# Fitting an antibody to a putative serine/threonine phosphatase

This site on a putative serine/threonine phosphatase poses a mixed chemical problem. Acidic, basic and hydrophobic side chains lie together across helices and loops, so a binder must cover greasy patches without stranding the charges beside them.

Target sequence: MSRVLFAADMHFGHDRLAINRRGMDPTYHNELIIDNWNKAVSKKDLVIMVGDLTFEAPELIPVYLSRLHGNKILVAGNHDNAECCDMARKLGIRVCGCMKYKGFFVTHIPIHPMEFSFSPKIRGNIHGHIHDRVIMDPRYFNVSMDRIDFTPILFDDIEQAIILAKSNLI

Starting antibody Fv: VH: EVQLVQSGAEVKKPGESLKISCKGSGYIFRYSRIGWVRQMPGKGLEWMGFIYTLASETNYAPSFQGQVTISADKSISTAYLQWSSLKASDTAMYYCARGHGGKGGGNIESWGQGTLVTVSS VL: DIQMTQSPSSLSASVGDRVTITCRASQSISKALAWYQQKPGKAPKLLIYAASNLQSGVPSRFSGSGSGTDFTLTISSLQPEDFATYYCQQKYDSPTTFGQGTKVEIK

A model of the two together, with the target as the first chain:
Amino acid sequence: MSRVLFAADMHFGHDRLAINRRGMDPTYHNELIIDNWNKAVSKKDLVIMVGDLTFEAPELIPVYLSRLHGNKILVAGNHDNAECCDMARKLGIRVCGCMKYKGFFVTHIPIHPMEFSFSPKIRGNIHGHIHDRVIMDPRYFNVSMDRIDFTPILFDDIEQAIILAKSNLI
Amino acid sequence: EVQLVQSGAEVKKPGESLKISCKGSGYIFRYSRIGWVRQMPGKGLEWMGFIYTLASETNYAPSFQGQVTISADKSISTAYLQWSSLKASDTAMYYCARGHGGKGGGNIESWGQGTLVTVSS
Amino acid sequence: DIQMTQSPSSLSASVGDRVTITCRASQSISKALAWYQQKPGKAPKLLIYAASNLQSGVPSRFSGSGSGTDFTLTISSLQPEDFATYYCQQKYDSPTTFGQGTKVEIK
């Protein structure tokens, strides 16, 4: 019985982002995410990383991933360059550009709303990229660290949040 | 859509106990840090501490350590601030606050409406 | 603890004025600073995070600047609804601490 969790925009080792966007000392930033991650994620869990694991720093990927609990999938973000993706694959991590999970599109960048028209059975879009910003459409759920208290979030919690948000839109 | 709804105003006598509440909605409570802020009459904001609900970990500002208890009940998405024995100097407005992570409880994005506590003989 | 000192403690200004409030930290806090607005009888509201980032829904007349020890909140053209008390908060080290507040009164 394995759980599935989501997290995006860890930006491990991205000092400027830690300081300027998140208001944190860079060392504190990285250690907070690792501590929160390992409190939320068991070794048997799967974490779908929804992009921007580092800021184009393939050398940091083995360092940080070795400290993080759980099995991992990487949905590539705009700062997961070819060398980062290659490094993740060398560590046995499946890498994809986008995926579906239980009726949700999982993409680093939020999808255009027309995509729901093409696939009317799609329940929503789990995404990152926009950090602390929110798309005011209940079909979108932002899993950027900035929005999920720097802690990977259970799929079941995302699902319930979307269901509730849709029911309150009346 | 994030809401923090605090319990109503309290009038108490010195020595009495008190537990005030902060019920959250519109966000996922179990992942949040919920902090408490005191504002004495005519004074500024004072950070009291927070609880990280996922880990049931509390962090108190030094001047409040041992003076209050911060707790939470995840099943009803509610954080608490409590005193075992109130003093007149505890008279203040008390706010709960939800923040992103970070040292000291992070950015405070949402605040409760406040609970006025009056302690007088 | 990191002490945060705001100046001025209060000011009077007219609608349309440019208002500047400063906050000084007792040690470097990098950009780990937030600004809050509190109107009488109301809870505080986040305006600026990480020294210069405008919170969603906050009017563009508000801006923040600074790094290290010296920080500034600016209201480019004061409006009647900006009559409030403003607080800075450092989030660099535990415990987080607030400045003492700056009361902005409309003249």

HC and LC mark the binder's heavy and light chains, each numbered sequentially. All structures and outcomes here come from computational prediction, not measurement. Each candidate is compared with the parent sequence, the best design so far.

## 1. HC R30V

Problem: The HC R30V candidate and the parent sequence are predicted to bind about equally. True or false?

Solution: False; the candidate is predicted to bind worse. HC R30, in CDR-H1, forms a salt bridge with target D157. Valine cannot pair with an acid, which may explain the loss, though the candidate's placement is uncertain.

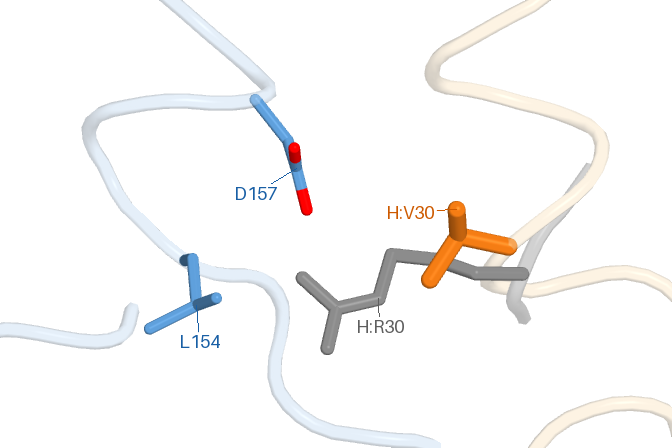
HC R30V overlaid on the parent's pose near target L154 and D157, with the old side chain gray, the new one orange and target residues blue. The close-ups each come from a single predicted structure, whose polar contacts are dashed; the text follows the consensus of the predictions, so the two can differ.

## 2. LC Y92L

Problem: Does LC Y92L disrupt association with the target?

Solution: No, predicted association improves, and the mutation is kept. The CDR-L3 tyrosine rests against target D25, whereas leucine finds no lasting partner. The salt bridge from HC R98 to target D149 also disappears, so the contacts do not explain the gain.

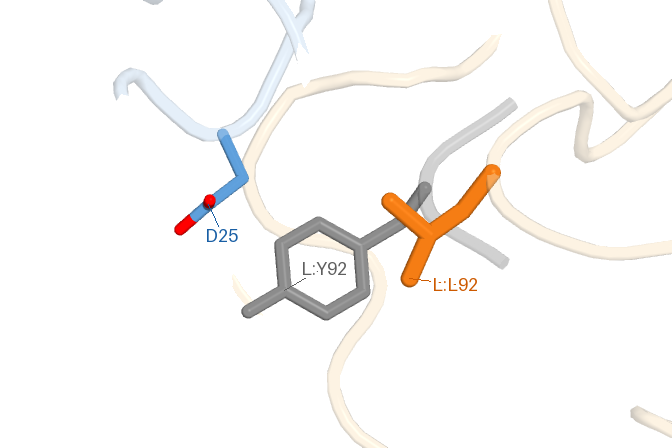
LC Y92L beside target D25.

## 3. HC G101Y and G102F

Problem: Suppose HC G101Y and G102F are introduced together. What happens to binding?

Solution: It is expected to weaken greatly. These CDR-H3 glycines skim target Y28, L32, D149 and F150, and the candidate cannot be placed reliably. Two rings may crowd the site or restrict the loop, but neither can be blamed alone.

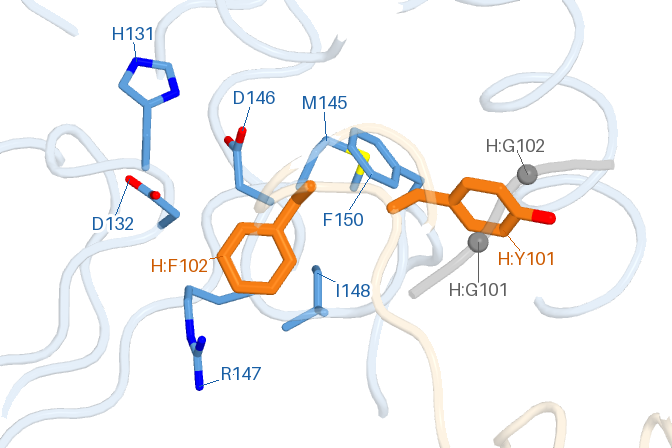
HC G101Y and G102F overlaid on the parent's pose near target D132, D146, R147 and F150.

## 4. HC G101H

Problem: How does HC G101H stack up against the parent sequence?

Solution: It falls behind in predicted binding. Histidine adds packing against target M24 and F150, HC E57 settles against target K39, and HC R98 regains target D149. However, HC E109 loses its salt bridge to target R147, a cost that may outweigh these additions.

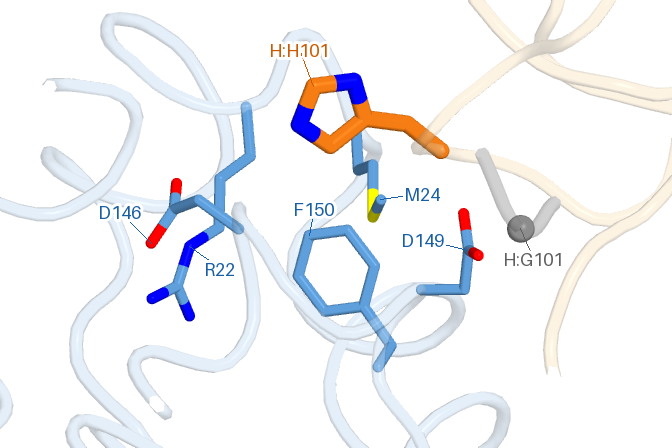
HC G101H among target R22, M24, D146, D149 and F150.

## 5. HC L54Q and LC K91R

Problem: A candidate carrying HC L54Q and LC K91R should bind about as well as the parent. True or false?

Solution: False; predicted binding is far worse. HC L54, in CDR-H2, makes a hydrophobic contact with target A40, while LC K91, in CDR-L3, grazes target R22 and G23. Glutamine may suit alanine poorly, and arginine brings a bulkier cation near R22. With no dependable pose, the cause stays unresolved.

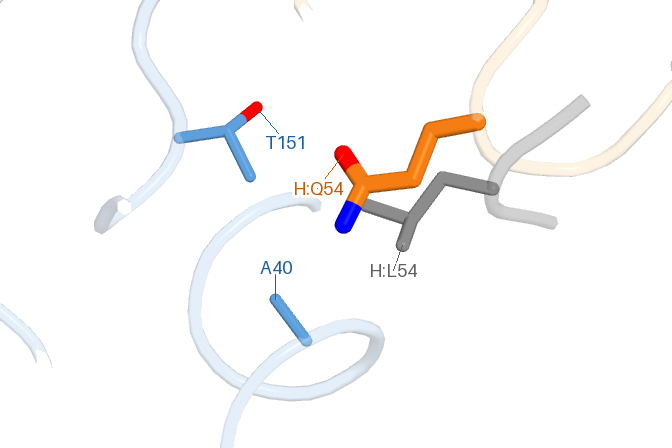
HC L54Q near target A40 and T151.

## 6. LC A50V

Problem: Does LC A50V disrupt association?

Solution: Yes, severely, according to the prediction. This CDR-L2 alanine lies lightly against the target stretch from I19 to G23. The candidate's position is uncertain, but a branched side chain plausibly needs more room than is available.

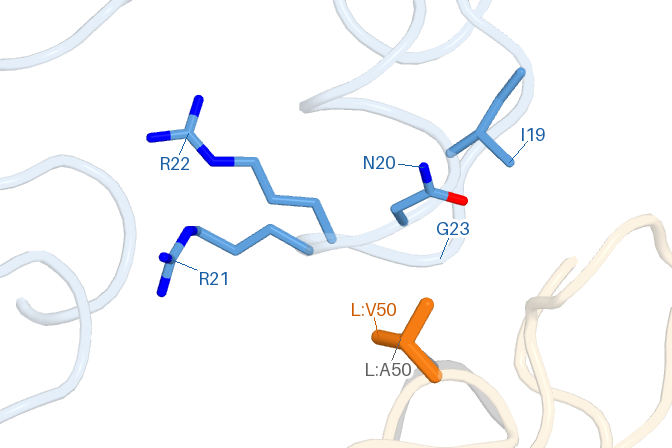
LC A50V overlaid on the parent's pose beside target I19 through G23.

## 7. HC H100N

Problem: What happens to binding if HC H100N is introduced?

Solution: Little change is predicted, and the parent stays. The CDR-H3 histidine brushes target D146, R147 and D149; asparagine brushes D146, D149 and F150. HC R98 regains its bridge to target D149 without evident benefit. Either modest polar side chain seems acceptable here.

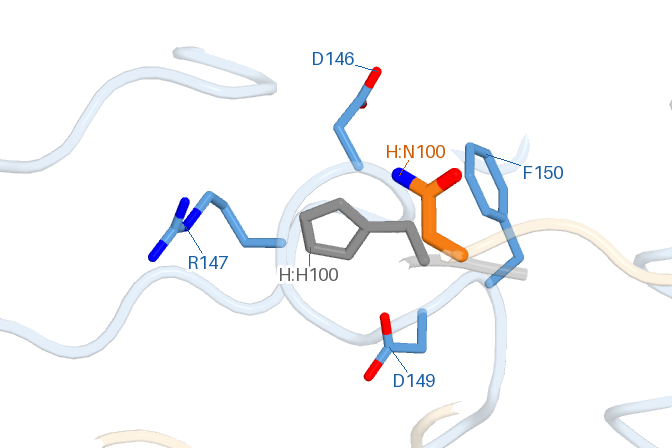
HC H100N near target D146, R147, D149 and F150.

## 8. HC Y52W and LC S30I

Problem: How does the combination of HC Y52W and LC S30I compare with the parent?

Solution: It comes out ahead in modelled binding, and both mutations are carried forward. In CDR-H2, tryptophan trades tyrosine's hydrogen bond to target T151 for packing against target N36 and K39. In CDR-L1, isoleucine turns serine's glancing contact with target I19 into hydrophobic packing. HC R98 also bridges to target D149 again. Greater nonpolar burial is a plausible reason, though neither mutation is tested alone.

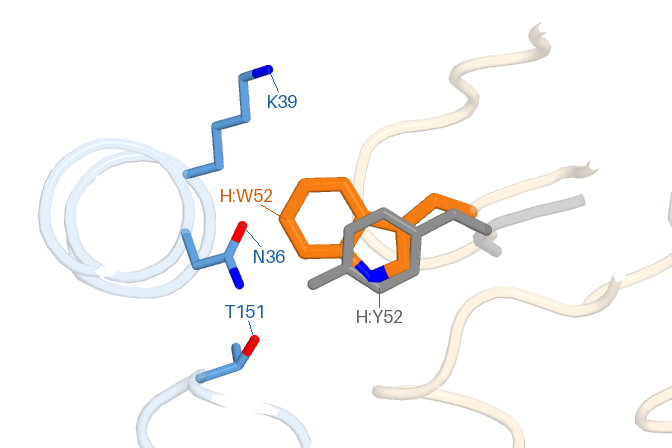
HC Y52W with target N36, K39 and T151.

## 9. HC H100R

Problem: HC H100R leaves predicted binding about where it is. True or false?

Solution: False; the candidate is predicted to bind worse. In this parent, histidine lies against target F150. Arginine instead forms a salt bridge with target D149 and hydrogen bonds to the backbone of target D146 and R147. It also presses against R147's positive side chain, and that repulsion may outweigh the new bonds.

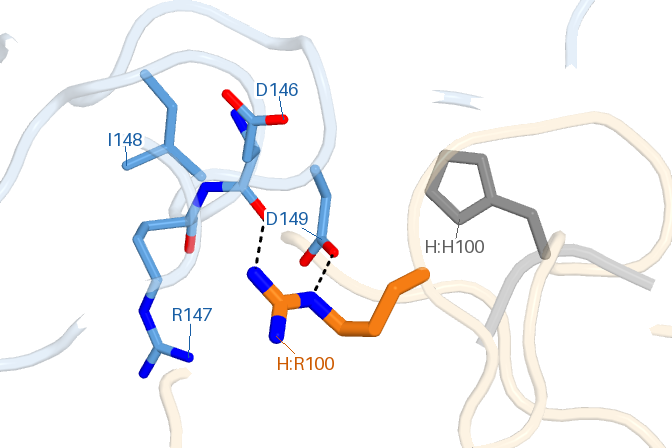
HC H100R near target D146, R147 and D149, with the parent overlaid on the new pose.

## 10. LC K31G and A50L

Problem: Do LC K31G and A50L together disrupt association?

Solution: Yes, predicted association suffers heavily, and no convincing pose emerges. Glycine removes the CDR-L1 lysine that covers target I19 and hydrogen bonds to target N20. Leucine adds bulk where valine already fares badly. Crowding would fit both substitutions of LC A50, but the two mutations here cannot be separated.

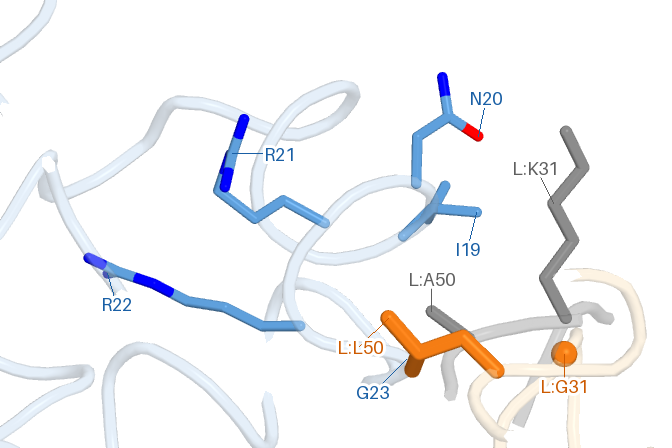
LC K31G and A50L beside target I19 through G23.

## 11. HC Y31G

Problem: Suppose HC Y31G is introduced. How does binding respond?

Solution: It is predicted to weaken sharply. This CDR-H1 tyrosine lies against target I153 and D157 and hydrogen bonds to D157 and the backbone of target L154. The glycine candidate has no trustworthy pose; an emptied space or a looser loop could be responsible.

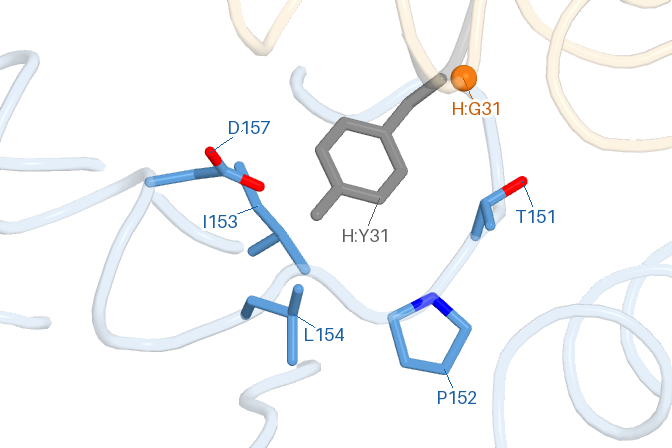
HC Y31G overlaid on the parent's pose near target T151, I153, L154 and D157.

## 12. HC Y31V

Problem: Where does HC Y31V stand against the parent sequence?

Solution: Roughly level in predicted binding, so the parent stays. Valine gives up tyrosine's contacts, including its hydrogen bonds, and nestles against target T151. Set beside the glycine result, this suggests that some nonpolar bulk matters more here than the hydroxyl.

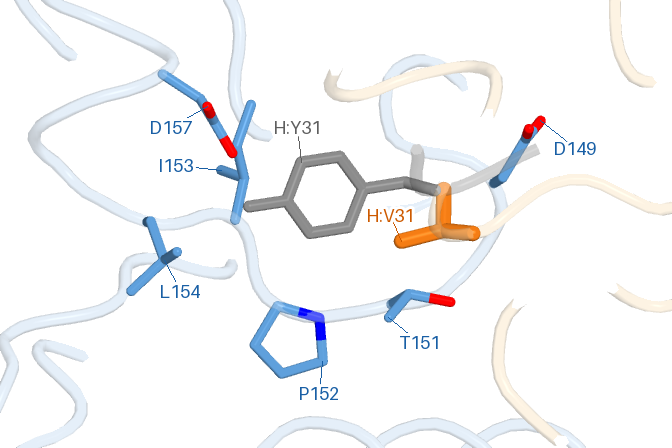
HC Y31V near target T151, I153, L154 and D157.

## 13. HC S32R

Problem: The HC S32R candidate and the parent are expected to bind about equally. True or false?

Solution: True, and the mutation is not kept. The CDR-H1 serine hydrogen bonds to target D149, whereas arginine only leans on it. HC R33 replaces HC R98 as that acid's salt-bridge partner, HC W52 shifts from target K39 to T151, and HC I28 reaches target D157. These exchanges seem to cancel.

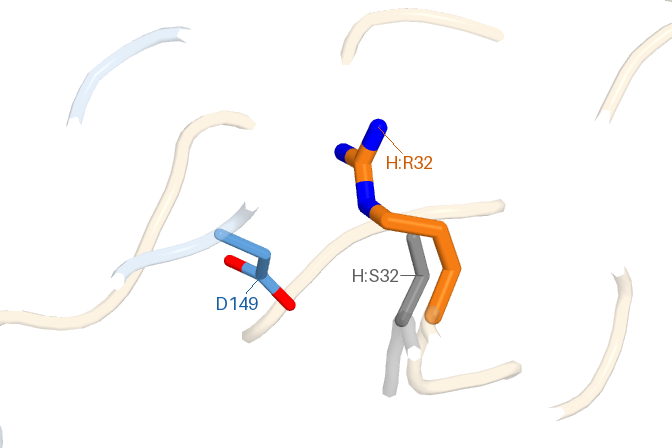
HC S32R beside target D149.

## 14. HC G101H

Problem: Does HC G101H disrupt association now that the parent carries HC W52 and LC I30?

Solution: No, predicted association improves, and the mutation is kept. Glycine has no persistent contact here, and histidine only grazes target M24 and F150. Unlike in candidate 4, the bridge from HC E109 to target R147 is not lost. That may contribute, but such light contacts do not fully explain the reversal.

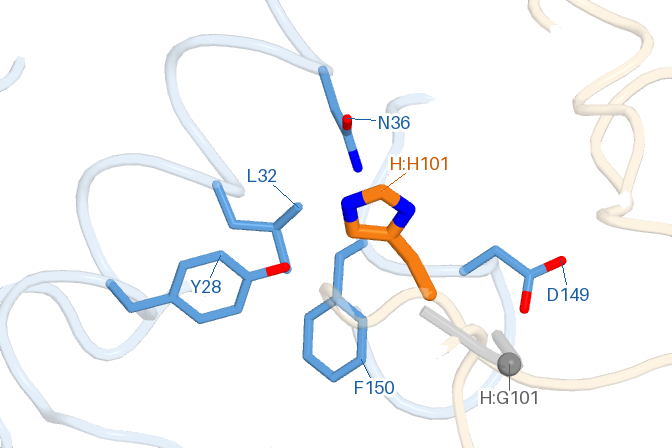
HC G101H near target Y28, L32, N36, D149 and F150, with the parent overlaid on the new pose.

## What this target wants

The best design combines HC Y52W and G101H with LC S30I and Y92L. It is predicted to bind far better than the starting antibody, with moderate confidence in the modelled interface.

Final sequence: VH: EVQLVQSGAEVKKPGESLKISCKGSGYIFRYSRIGWVRQMPGKGLEWMGFIWTLASETNYAPSFQGQVTISADKSISTAYLQWSSLKASDTAMYYCARGHHGKGGGNIESWGQGTLVTVSS VL: DIQMTQSPSSLSASVGDRVTITCRASQSIIKALAWYQQKPGKAPKLLIYAASNLQSGVPSRFSGSGSGTDFTLTISSLQPEDFATYYCQQKLDSPTTFGQGTKVEIK

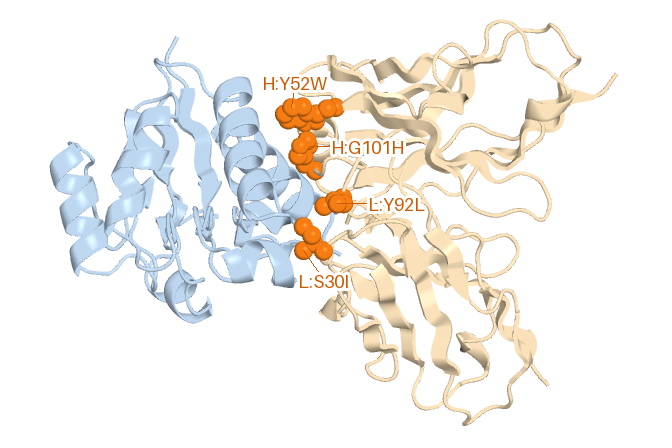
The final complex, with the target pale blue, the binder pale orange and side chains that differ from the start as orange spheres.

The predictions favor a positive charge at HC 30 for target D157 and a side chain with nonpolar bulk, tyrosine or valine, at HC 31. They favor HC W52 against target N36 and K39 together with LC I30 against target I19. Leucine is preferred to tyrosine at LC 92, and histidine helps at HC 101 only in the later background.

The final model also pairs HC E57, R98 and E109 with target K39, D149 and R147, respectively. HC Y27 covers target F141, I153 and A161, HC L54 meets target A40, HC K103 holds target Y28, and LC K31 and N53 hydrogen bond to target N20. These contacts look worth preserving, though none is tested in isolation.

The predictions favor keeping LC 50 small and HC 100 modest and polar. They argue against glycine at HC 31, paired bulky aromatics at HC 101 and 102, and arginine at HC 100, beside target R147.